Client: The target is an Actinomycetes protein of peptidase inhibitor family I36: MRIRNSALTAALAAAGALGMLATAAPAQADDIPDGLCGGVIDVDYCLWYNSNQKGGWTATYENIPNWANWNFSNGGQGTNGVNTPVKNNAASYANSHDSKTGVSYFNSNYAGASDVAPPRDKGNLSNTYNNNASFRWR

The starting minibinder is: LAGIDFKTFPDGNIKFFLVVLLVLVAKELVKRGLLKADDVFSNEEFYKKFKEFVRKRFGERFAKAVDELFEEFRSGKHPELREKIIEKLREAE

Consultant: All structures and outcomes here come from computed predictions, not from measurements of binding.

Client: The first design makes the swaps F58H and L81I. Binder F58 has no stable target contact, while L81 rests against target V43 and Y61. What happens?

Consultant: The pair is predicted to be harmless but no improvement, so the starting design stays. H58 makes no stable contact either, and I81 keeps leucine's partners, suggesting that either aliphatic shape fits there.

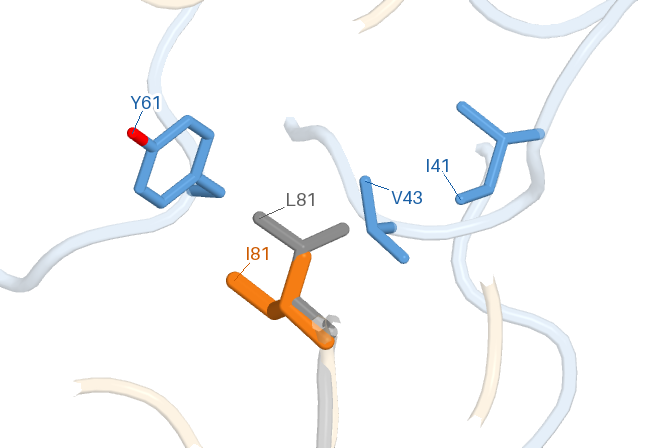
Binder swap L81I is shown with the old side chain gray, the new one orange, and target I41, V43 and Y61 blue. Each close-up shows one of several predicted models, with close polar atoms joined by dashes; the text goes by what most predictions agree on, which may be fewer bonds.

Client: What about L1Q and F16H? Binder L1 grazes target M20 and A22. F16, in the first helix, sits among target L36, D44, W57, A59 and Y61.

Consultant: Computed binding goes up, making this the best design so far. Q1 meets target A24. H16 keeps phenylalanine's neighbours and adds hydrogen bonds to target D44, Y61 and the L36 backbone. A polar ring plausibly suits this partly polar pocket, though neither swap is tested alone.

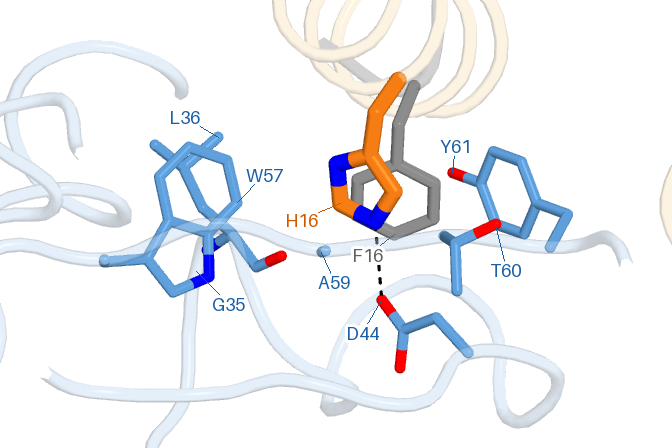
Binder swap F16H is shown among target L36, D44, W57, A59 and Y61.

Client: On that background, how do Q1M and N13Q fare? Binder Q1 touches target A24, and N13 hydrogen-bonds to target T58, S73 and the N71 backbone.

Consultant: This design outperforms the best so far in silico, and both swaps carry forward. M1 only brushes target N74. Q13 keeps the T58 bond, lies against target W57 and bonds to the A59 backbone. The longer amide may reach this strand more comfortably, but the gain belongs to the pair.

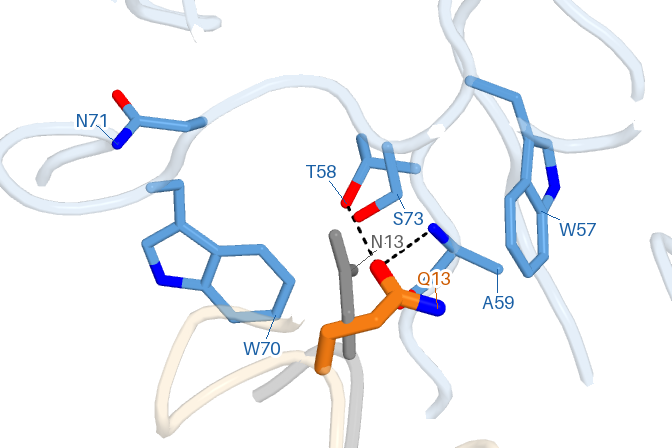
Binder swap N13Q appears beside target W57, T58, A59, N71 and S73.

Client: And P10D with G12N? Binder P10, in the opening loop, leans on target N71, while G12, early in the first helix, skims target W70.

Consultant: They are predicted to boost binding greatly, and both join the best design so far. D10 hydrogen-bonds to the N71 backbone, and N12 rests on W70. Nearby, binder I4 gains target L36, and binder D5 pairs backbone to backbone with target N74. Together, the swaps seem to seat the opening loop better.

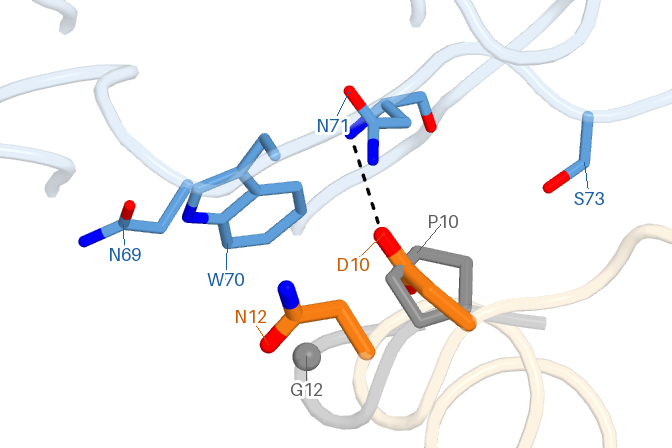
Binder swaps P10D and G12N are drawn with target N69, W70, N71 and S73.

Client: What do F17M and L81Q do? Binder F17 lies against target L18 and L21, and binder L81, in the fourth helix, against target Y61.

Consultant: Computed binding goes down sharply, so neither is kept. M17 holds L21 but loses L18. Q81 adds a hydrogen bond to the Y61 backbone, while binder H16 loses its contacts with Y61. Thinner hydrophobic coverage or the disturbance around H16 could be responsible.

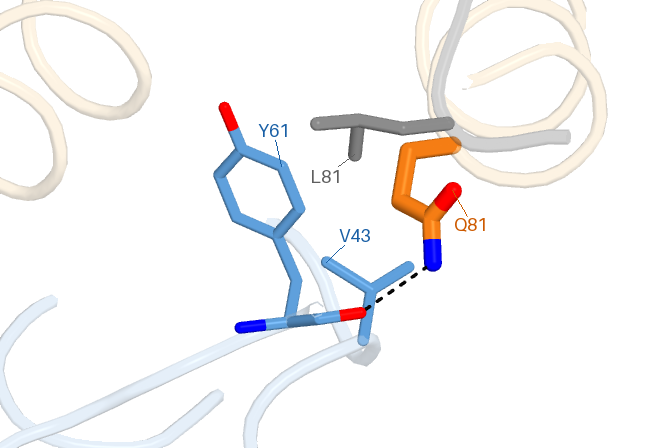
Binder swap L81Q is shown near target V43 and Y61.

Client: How about T8Y and H78Q? Binder T8 nestles against target S73, N74 and V82, hydrogen-bonding with S73 and N74. Binder H78, in a later loop, bonds to target E62.

Consultant: The pair is predicted to be very damaging and is dropped. Q78 preserves the E62 bond, but Y8 trades threonine's partners for target N83, and binder I4 and D5 lose contacts too. Tyrosine may be too bulky for this closely fitted loop.

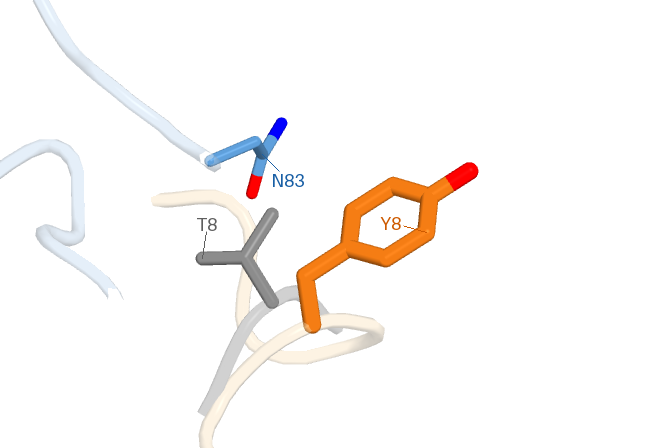
Binder swap T8Y appears with target N83, the old binder overlaid on the new pose.

Client: What of T8L with D10Q? Binder T8 again starts beside target S73, N74 and V82, and D10 bonds to the target's N71 backbone.

Consultant: This design underperforms by a wide margin in silico and is set aside. L8 retains only its backbone bond to S73, although Q10 reaches target N69, W70 and N71. Both replacements of T8 lose its snug fit and its N74 bond, which suggests that a small hydroxyl side chain matters, though each comes with another swap.

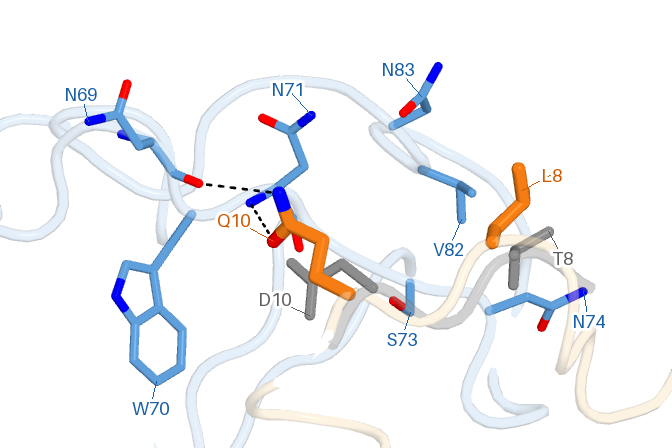
Binder swaps T8L and D10Q are shown with target N69, W70, N71, S73, N74 and V82.

Client: And R32L with F53V? Binder R32 grazes target A7 and A10, while F53, in the second helix, touches target L12.

Consultant: Computed binding is about level, so the best design so far stands. Neither new side chain has a lasting target contact, and binder F17 picks up target M20. The contact with L12 appears dispensable here.

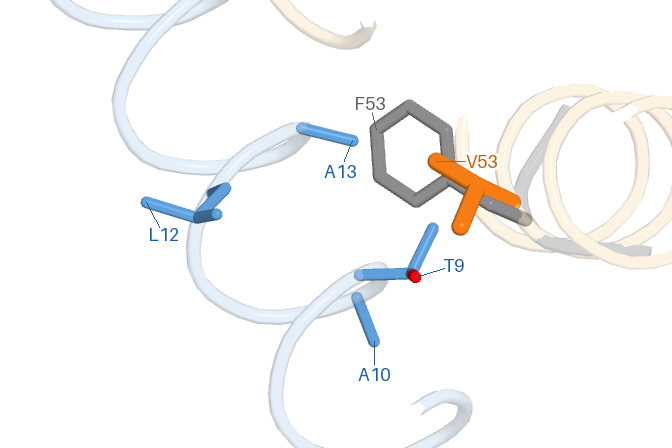
Binder swap F53V is drawn beside target T9, A10, L12 and A13.

Client: How do R32K and K49H compare? Binder R32 skims target A7 and A10, and K49 hydrogen-bonds to target N5 and rests on L8.

Consultant: They are predicted to be tolerated, without a gain, and are not kept. K32 has no stable partner, while H49 reproduces lysine's contacts, probably because it also offers a hydrogen-bonding group and some packing surface. Binder E45 loses its packing with target R2 and I3.

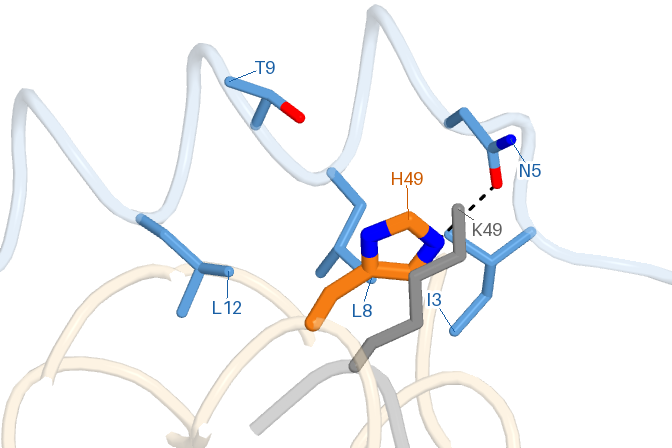
Binder swap K49H appears with target I3, N5, L8 and L12.

Client: What about R32W and E45F? Binder R32 has those same light contacts. E45, in the second helix, lies along target R2 and I3 and bonds to the I3 backbone.

Consultant: Computed binding hardly moves, and neither carries forward. W32 finds no steady partner, F45 meets target N5 and L8, and the binder shifts, gaining some contacts and losing others. With leucine, lysine and tryptophan all accommodated, position 32 seems to contribute little.

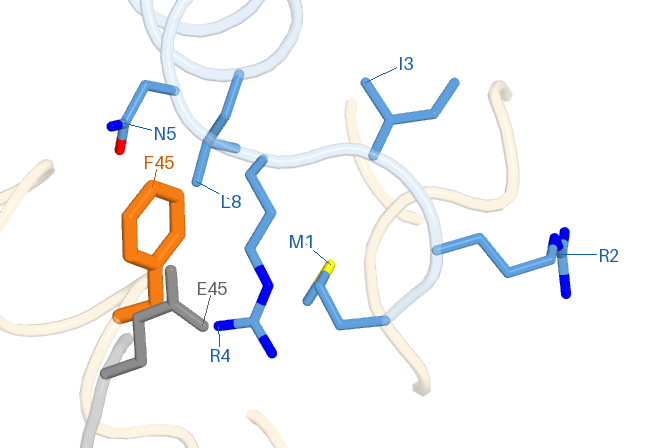
Binder swap E45F is shown near target R2, I3, N5 and L8.

Client: And L29F with I85W? Binder L29, in the first helix, touches target I3, A7 and A11. I85, in the fourth, touches target I41.

Consultant: The combination is predicted to be harmful and is discarded. F29 exchanges A7 for target L8, and W85 adds target V43 and a bond to the I41 backbone. However, binder H16 loses target Y61, and binder H78 loses its bond to target E62. The added bulk may pull these other contacts apart.

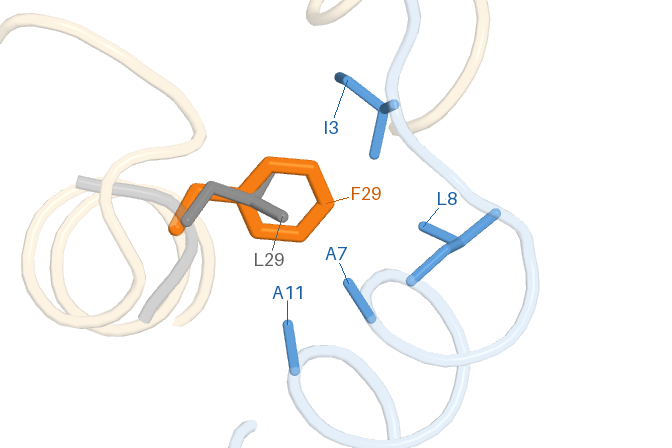
Binder swap L29F is drawn against target I3, A7, L8 and A11.

Client: What if L29F comes with F46I instead? Binder L29 starts with the same partners, and F46 rests on target I3.

Consultant: This pair is predicted to be harmless, leaving the best design so far unchanged. F29 contacts target L8 and A11, and I46 keeps I3. That points toward I85W as the trouble in the previous design, although it is never tested alone.

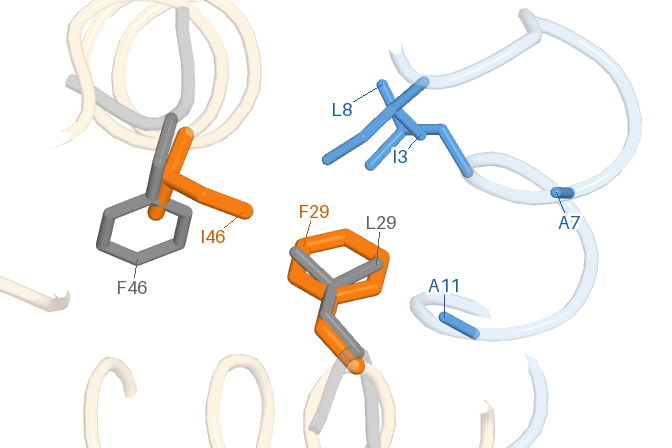
Binder swaps L29F and F46I appear beside target I3, A7, L8 and A11.

Client: How do I4D and V25Y fare? Binder I4 sits against target L36 and G75, while V25 just reaches target L8 and A11.

Consultant: They are predicted to diminish binding and are not kept. Y25 settles on A11, but D4 has no stable contact, and binder D5 loses its backbone pairing with target N74. A likely contributor is that charged aspartate cannot replace isoleucine on a nonpolar patch.

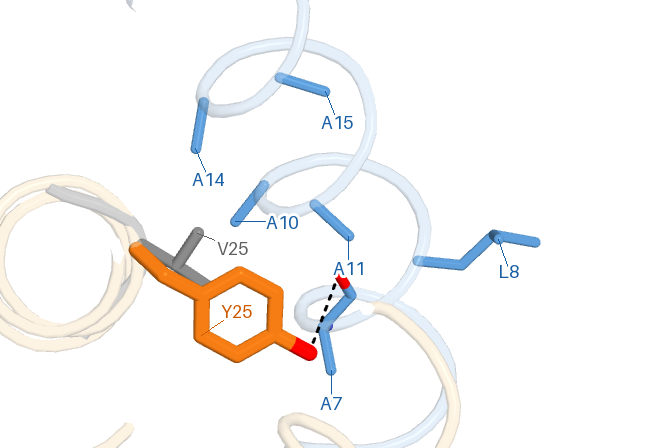
Binder swap V25Y is shown with target A7, L8, A11, A14 and A15.

Client: What of L24I and L34W? Binder L24 contacts target A15 and V40, and loop residue L34 brushes target R2, I3 and A7.

Consultant: The design roughly ties in silico, so the best so far remains. I24 keeps leucine's partners, as might be expected of a similar side chain. W34 lies against target M1 and A7, while binder L29 loses target I3, perhaps an even trade.

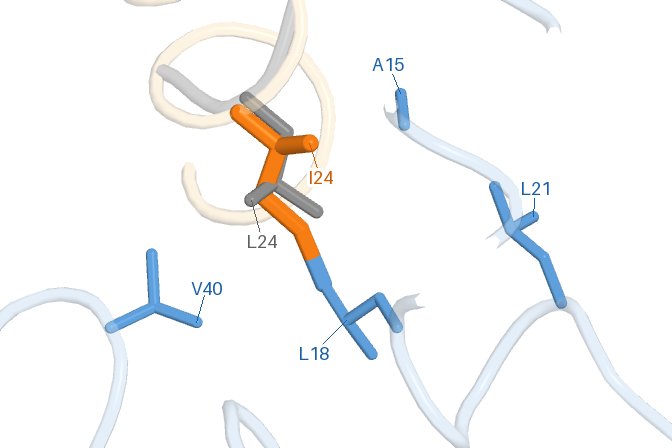
Binder swap L24I is drawn among target A15, L18, L21 and V40.

Client: And D5S with F17H? Binder D5 pairs through its backbone with target N74, and F17 covers target L18 and L21.

Consultant: Computed binding goes down steeply, and both are dropped. S5 preserves the N74 contacts, but H17 holds neither leucine, and binder I4 and H16 lose target L36. As with methionine earlier, the loss suggests that this greasy patch prefers phenylalanine, though neither design isolates position 17.

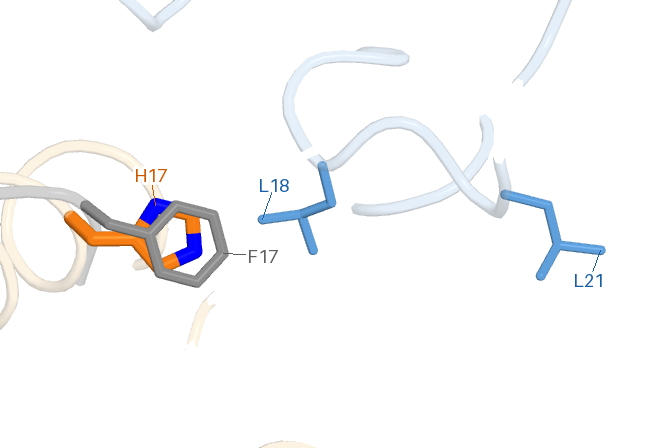
Binder swap F17H appears next to target L18 and L21.

Client: What happens with V23Y and H78K? Binder V23 touches target V40, and H78 hydrogen-bonds to target E62.

Consultant: This design underperforms in silico and is not adopted. Y23 adds target I41, while K78 stays against E62 without the hydrogen bond, despite their opposite charges. Losing that bond or crowding by tyrosine may outweigh the gains, which include a salt bridge from binder K88 to target D42.

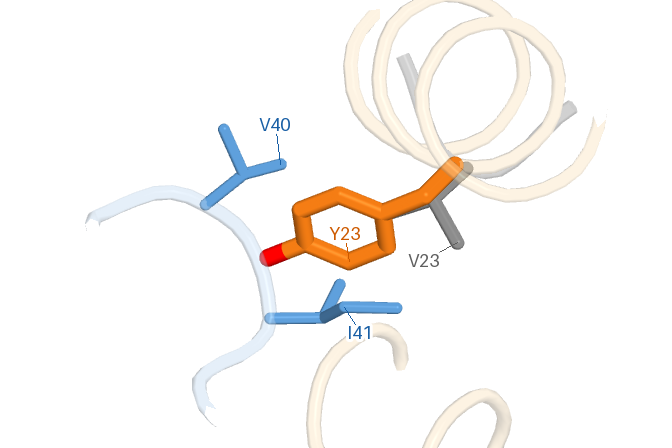
Binder swap V23Y is shown beside target V40 and I41.

Client: Which design is best overall?

Consultant: The one carrying L1M, P10D, G12N, N13Q and F16H. It far outperforms the start in silico, and its interface is modelled with confidence: MAGIDFKTFDDNQIKHFLVVLLVLVAKELVKRGLLKADDVFSNEEFYKKFKEFVRKRFGERFAKAVDELFEEFRSGKHPELREKIIEKLREAE

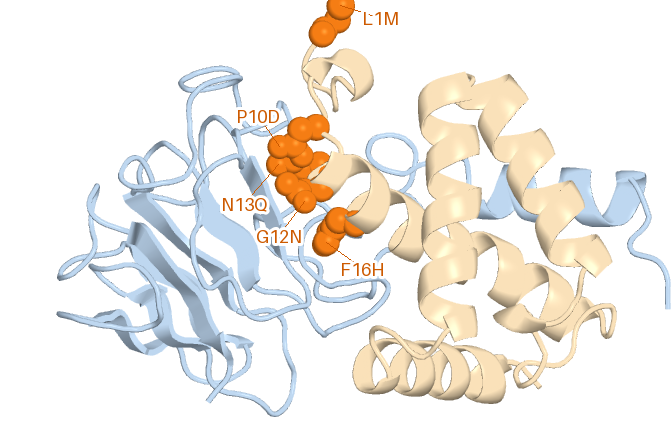
The final complex shows the target in pale blue and the binder in pale orange, with side chains that differ from the start as orange spheres.

Client: So what does this target want from a binder?

Consultant: The predictions favor a closely fitted opening loop and first helix, with the caveat that every swap comes in a pair. Along the target loop from W70 to G75, they favor hydrophobic I4, small hydroxyl-bearing T8, and polar D10 and N12 on the binder. They also favor the longer amide of Q13 beside target W57 and T58, and the hydrogen-bonding ring of H16 near target D44 and Y61. Next door, position 17 appears to need a nonpolar ring over target L18 and L21.

Farther along the binder, they favor keeping H78 bonded to target E62, with modest aliphatic side chains at 23, 81 and 85. Binder positions 24, 29, 32, 34, 45, 46, 49, 53 and 58 can accept changes, but show no predicted gain.

The predictions argue against a negative charge at binder position 4, extra bulk at 8, 23 or 85, and polar side chains at 17 or 81. New contacts seem to be worth little when they cost the fit of the opening loop, H16 or F17.